# Antibody mutations against malonate decarboxylase acyl carrier protein

Target sequence: MEILNFEFPSSKVKARRAHVGVVGSGDLEILMEPSVDGETRVTIQTSVTGFVDTWKAVIERFLQQHPEAANIEIHDFGATPGTVALRLQQAVEVSKS

Starting antibody Fv, numbered sequentially along each chain: VH: QVQLVQSGAEVKKPGSSVKVSCKASGGNFDLHSIHWVRQAPGQGLEWIGRIALLLTKTNYNQKFKGRATITADKSTSTAYMELSSLRSEDTAVYYCARRANDTGSLLHYWGQGTLVTVSS VL: QIQLTQSPSSLSASVGDRVTITCSASSSINDVYWYQQKPGKAPKAWIYDTNKLLSGVPSRFSGSGSGTDYTLTISSLQPEDFATYYCQQNYNGLITFGGGTKVEIK

All structures and outcomes here are computed predictions, not laboratory measurements.

## Round 1: heavy N28Y

Q: How would heavy N28Y change the binder's engagement with the target?

A: It strengthens predicted engagement and joins the running best. In CDR-H1, asparagine only grazes target L4 and V52. Tyrosine rests against both and hydrogen bonds to target E2. Its ring probably covers the hydrophobic pair while its hydroxyl suits the neighbouring acid.

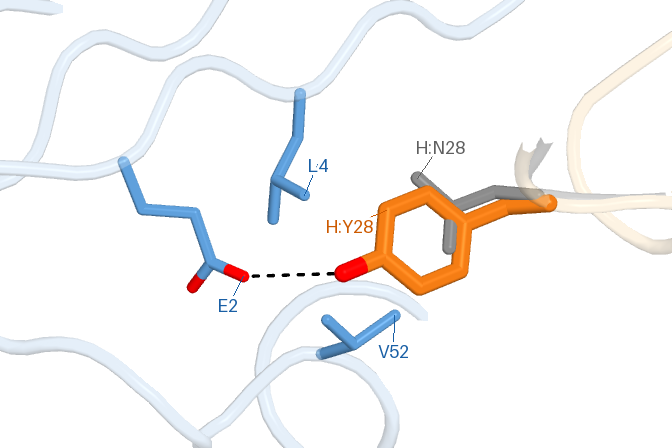
Heavy N28Y, with the old side chain in gray, the new one in orange, and target E2, L4 and V52 in blue. The close-ups each come from a single predicted structure, whose polar contacts are dashed; the text counts only contacts that most of the models share.

## Round 2: heavy S105H

Q: Does heavy S105H give better affinity than the running best has?

A: No, predicted affinity is poorer, so serine stays. This CDR-H3 serine hydrogen bonds to target D37 and R41. Histidine keeps the D37 bond and presses against target D37 and E39, but loses R41. Heavy R50 also loses its salt bridge to target E7, suggesting that the added bulk disturbs a wider polar network.

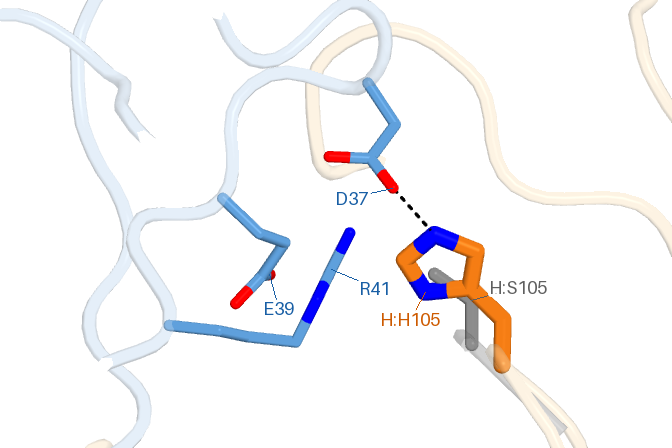
Heavy S105H beside target D37, E39 and R41.

## Round 3: heavy K57F

Q: What is the call on heavy K57F: keep, cut, or indifferent?

A: Cut; predicted binding worsens. In CDR-H2, lysine lies against target F8 and P9 and hydrogen bonds to the P9 backbone. Phenylalanine preserves the packing, but its side chain cannot donate that bond, which may explain the loss.

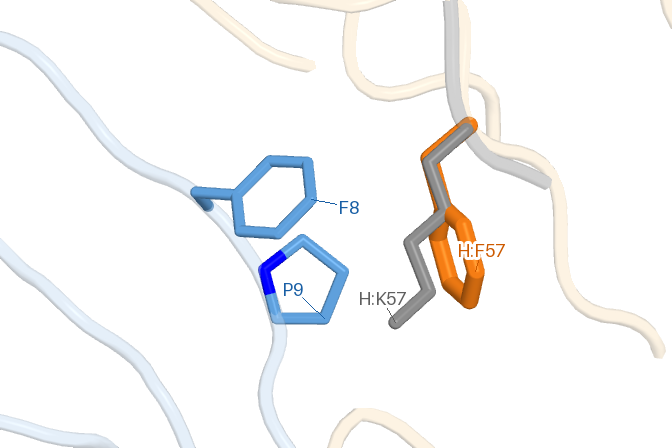
Heavy K57F with target F8 and P9.

## Round 4: heavy K57W

Q: Does heavy K57W raise binding?

A: It doesn't; it lowers predicted binding sharply, and lysine stays. Tryptophan also meets target F8 and P9 without the backbone bond. Heavy S33 and N101 gain hydrogen bonds, but the bridge from heavy R50 to target E7 disappears. Both aromatic results suggest that this site prefers a flexible chain with a polar tip.

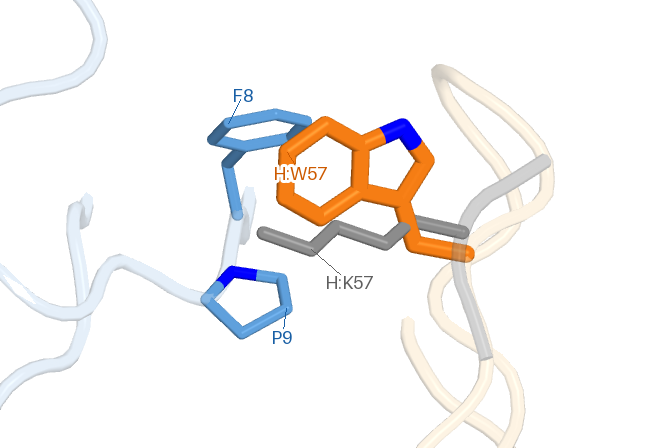
Heavy K57W with target F8 and P9.

## Round 5: heavy L54Q

Q: In the computational model, does heavy L54Q tighten or loosen the complex?

A: It greatly loosens the modelled complex and is dropped. The CDR-H2 leucine nestles against target F6, E60 and L63. The glutamine variant has no reliable predicted pose, so its contacts are unknown. A polar amide is plausibly a poor match for this largely hydrophobic patch.

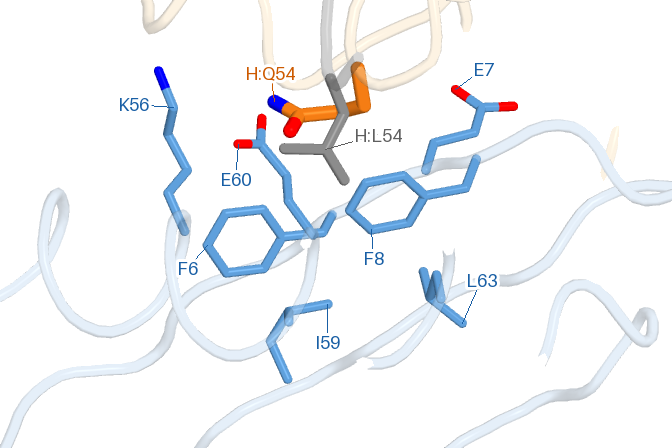
The site of heavy L54Q, with target residues including F6, E60 and L63.

## Round 6: heavy R99K

Q: Say we put heavy R99K into the binder. Gain, loss, or no real change in binding?

A: A predicted loss, so arginine stays. In CDR-H3, arginine forms a salt bridge to target E7 and packs against both E7 and the like-charged target R41. Lysine bridges to target E7 and E39 but gives up the packing and remains near R41, which loses its hydrogen bond to heavy S105. Arginine's broad, flat end seems to matter beyond its charge.

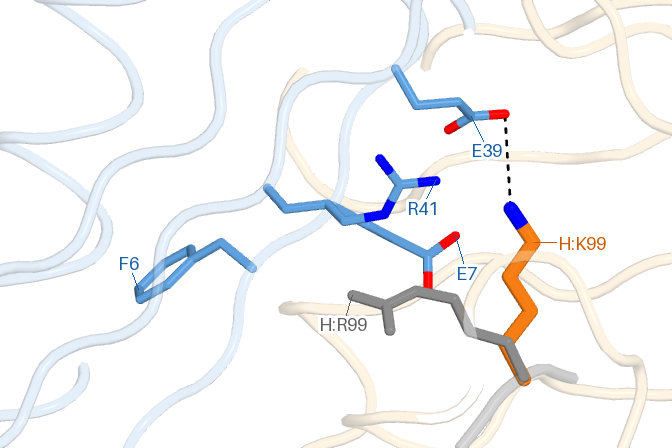
Heavy R99K among target F6, E7, E39 and R41.

## Round 7: light D31V

Q: How would light D31V change engagement with the target?

A: It strengthens predicted engagement and is carried forward. The CDR-L1 aspartate has no consistent target contact, whereas valine brushes target V36. Elsewhere, heavy H32 gains a bond to the target N5 backbone and heavy L54 meets target F8. Removing a charge beside a hydrophobic residue may help, though so faint a contact is only a partial explanation.

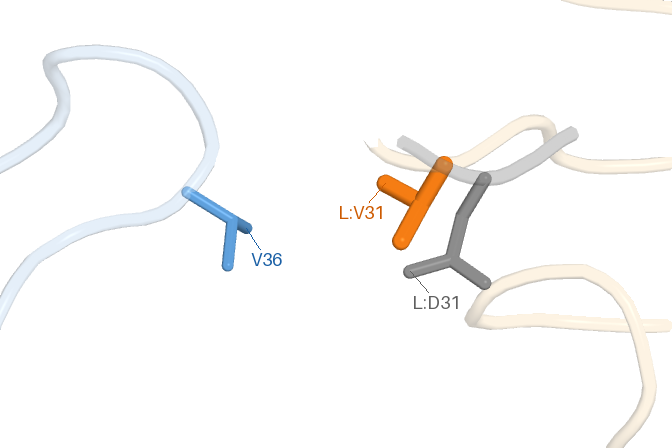
Light D31V near target V36.

## Round 8: light N30D

Q: Does light N30D give better affinity than the running best has?

A: Yes, predicted affinity is better, and the mutation joins the running best. In CDR-L1, asparagine hydrogen bonds to the target V36 backbone. Aspartate instead leans on V36 and forms a salt bridge with target K12, a likely source of the gain. New packing also joins light Y91 to target K12, light N92 to target S11, and heavy L55 to target L63.

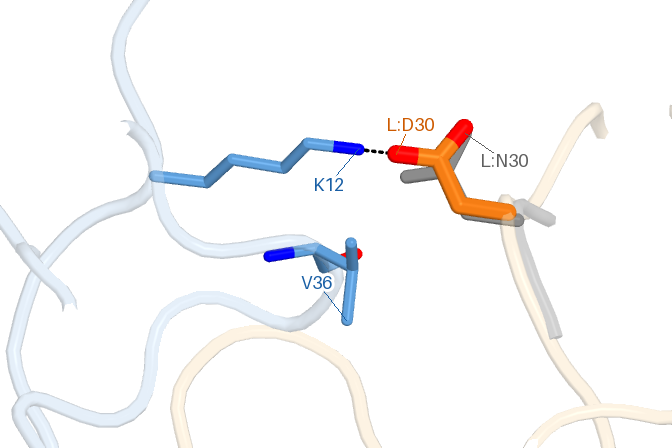
Light N30D with target K12 and V36.

## Round 9: heavy N101D

Q: Keep, cut, or indifferent on heavy N101D?

A: Indifferent; predicted binding is flat, and asparagine stays. Either side chain at this CDR-H3 position sits against target N5. Aspartate adds a hydrogen bond to it, perhaps offset by the cost of drawing a charge away from water.

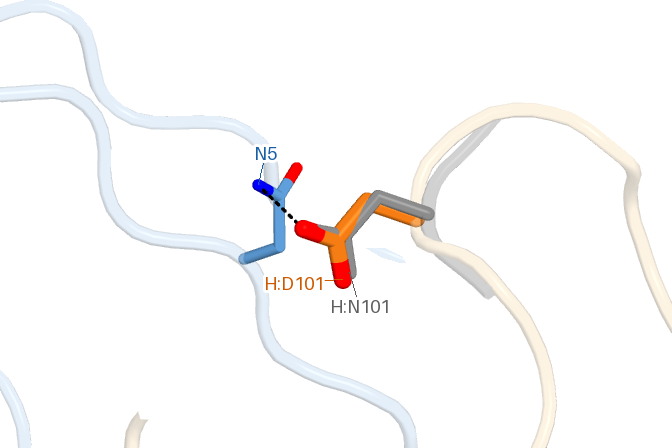
Heavy N101D beside target N5.

## Round 10: light N92D

Q: Does light N92D raise binding?

A: It doesn't; predicted binding is about level, so the running best stands. The CDR-L3 asparagine touches target S11, bonds to the target K12 backbone and pairs backbone to backbone with target D37. Aspartate merely skims target G38. Heavy chain contacts are both gained and lost, and the pattern does not readily explain the flat result.

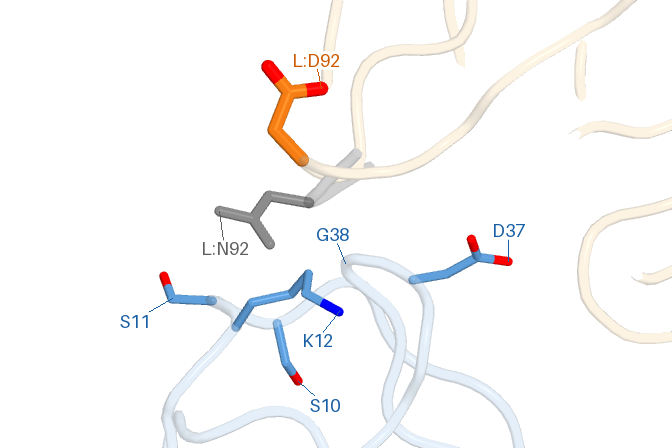
Light N92D with target S10, S11, K12, D37 and G38.

## Round 11: light Y91R

Q: Does light Y91R tighten or loosen the modelled complex?

A: It loosens the modelled complex, so tyrosine stays. In CDR-L3, tyrosine lies against target K12. Arginine gains a backbone hydrogen bond with target G38 but replaces that packing with a positive charge near K12. Repulsion is a likely cause, and heavy L54 and L55 also lose touch with target L63.

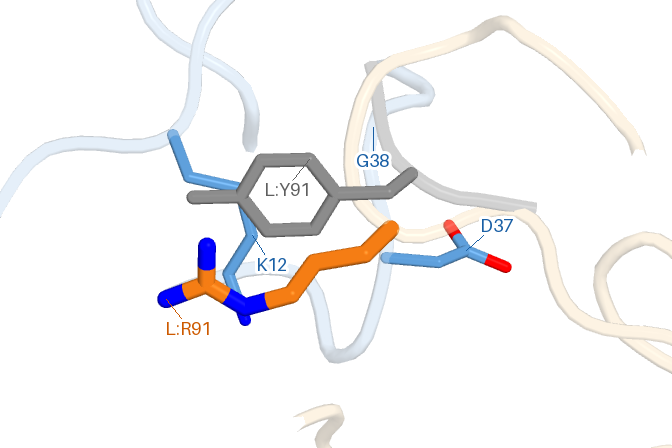
Light Y91R near target K12, D37 and G38.

## Round 12: heavy S105D

Q: Suppose the binder carries heavy S105D. Gain, loss, or no real change?

A: A loss in predicted binding, so serine remains. Aspartate trades serine's hydrogen bonds to target D37 and R41 for a salt bridge to R41, while sitting close to the acidic target D37 and E39. Taken with histidine, this suggests that a small, neutral hydroxyl best suits these mixed charges.

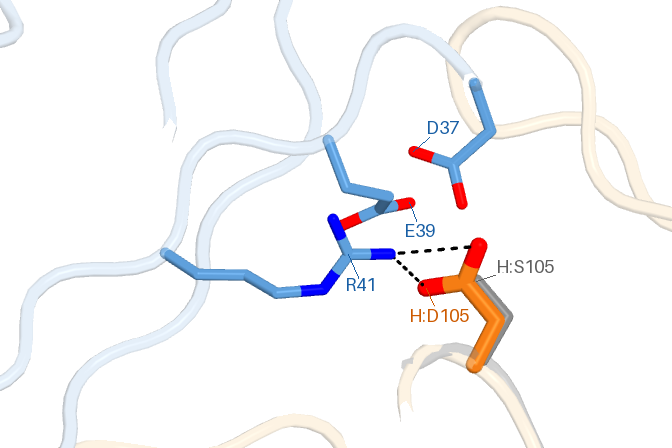
Heavy S105D beside target D37, E39 and R41.

## Round 13: heavy D102S

Q: How would heavy D102S change the binder's engagement?

A: It leaves predicted engagement essentially unchanged and is not adopted. The CDR-H3 aspartate scarcely reaches target N5, and serine makes no lasting contact, so there is apparently little to lose.

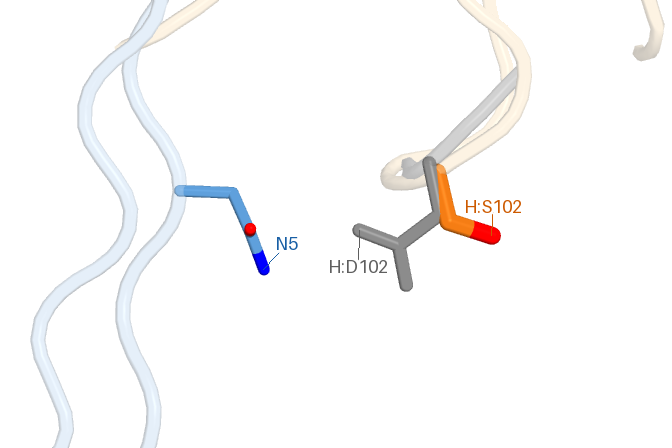
Heavy D102S with target N5.

## Round 14: light N90R

Q: Does light N90R improve on the affinity of the running best?

A: No, predicted affinity is far poorer, and asparagine stays. This CDR-L3 residue touches and hydrogen bonds to target E39. Arginine makes a salt bridge there but approaches the positive target R41, while heavy H32, L55 and K57 each lose a hydrogen bond. Its length and charge probably unsettle the wider fit.

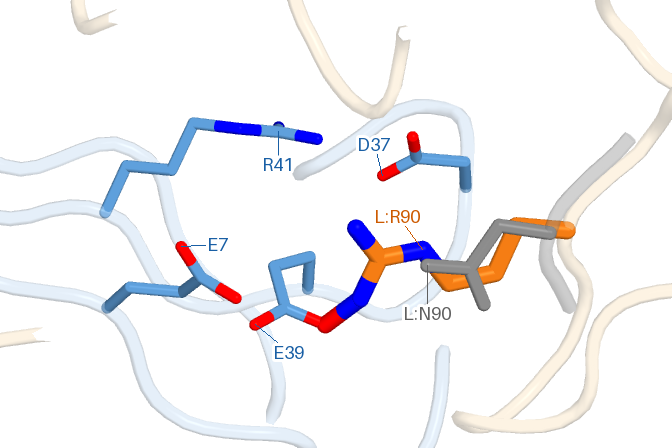
Light N90R among target E7, D37, E39 and R41.

## Round 15: light N92G

Q: What is the call on light N92G: keep, cut, or indifferent?

A: Cut; predicted binding worsens. Glycine gives up asparagine's contacts with target S11, K12 and D37 and only grazes target S10 and G38. Aspartate sheds those same contacts without penalty, so their loss alone is no explanation. Glycine may instead leave the loop too flexible.

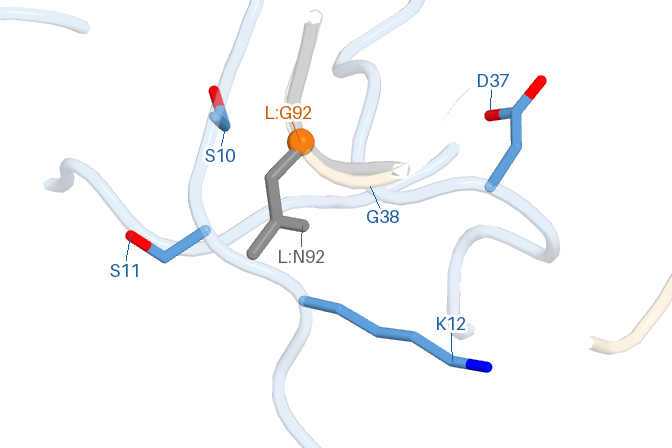
Light N92G with target S10, S11, K12, D37 and G38.

## Round 16: heavy L55T

Q: Would heavy L55T raise binding?

A: It wouldn't; predicted binding falls steeply, and leucine stays. In CDR-H2, leucine spans target F8, E60, L63 and Q64, and its backbone bonds to E60. Threonine meets target F6 and K56 instead, and neighbouring heavy L54 and K57 lose some packing. The shorter, more polar side chain seems unable to hold the loop in place.

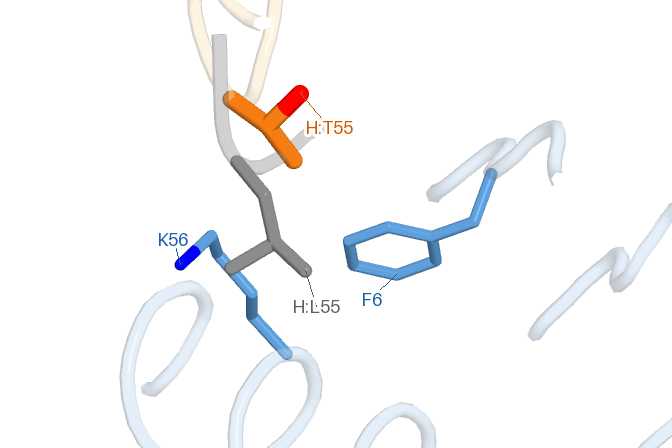
Heavy L55T with target F6 and K56, the old binder laid onto the new pose.

## The overall best design

The best design combines heavy N28Y with light N30D/D31V. It is predicted to bind far better than the start, and its interface is modelled with confidence.

Final sequence: VH: QVQLVQSGAEVKKPGSSVKVSCKASGGYFDLHSIHWVRQAPGQGLEWIGRIALLLTKTNYNQKFKGRATITADKSTSTAYMELSSLRSEDTAVYYCARRANDTGSLLHYWGQGTLVTVSS VL: QIQLTQSPSSLSASVGDRVTITCSASSSIDVVYWYQQKPGKAPKAWIYDTNKLLSGVPSRFSGSGSGTDYTLTISSLQPEDFATYYCQQNYNGLITFGGGTKVEIK

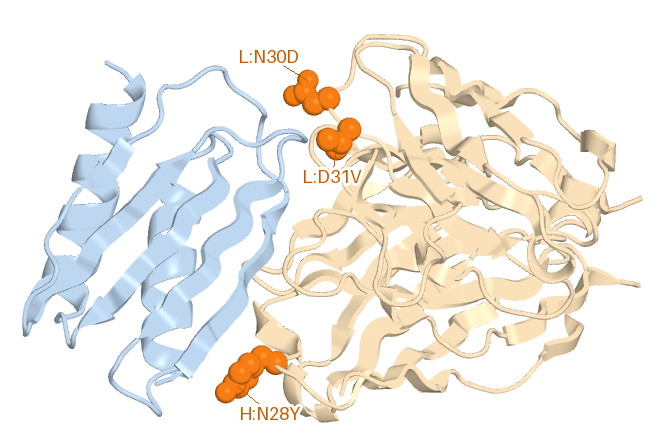
The whole final complex, with the target in pale blue, the binder in pale orange and side chains that differ from the start as orange spheres.

## What this target wants from a binder

The predictions favor leucines at heavy 54 and 55 over the patch formed by target F6, F8 and L63, and a tyrosine at heavy 28 covering target L4 and V52 while bonding to target E2. Heavy 57 does best as a lysine that both packs and bonds to the target backbone.

Around target E7, D37, E39 and R41, they favor arginine at heavy 99 and compact, neutral hydrogen bonders at heavy 105 and light 90. Near target K12 and V36, they favor an acid at light 30, valine at light 31 and tyrosine at light 91. Light 92 accepts asparagine or aspartate, and heavy 101 and 102 tolerate the mutations tried.

The predictions disfavor polar replacements for the two leucines, aromatic rings at heavy 57, histidine at heavy 105 and glycine at light 92. They also disfavor adding a charge beside a like charge on the target, even when it brings a new salt bridge.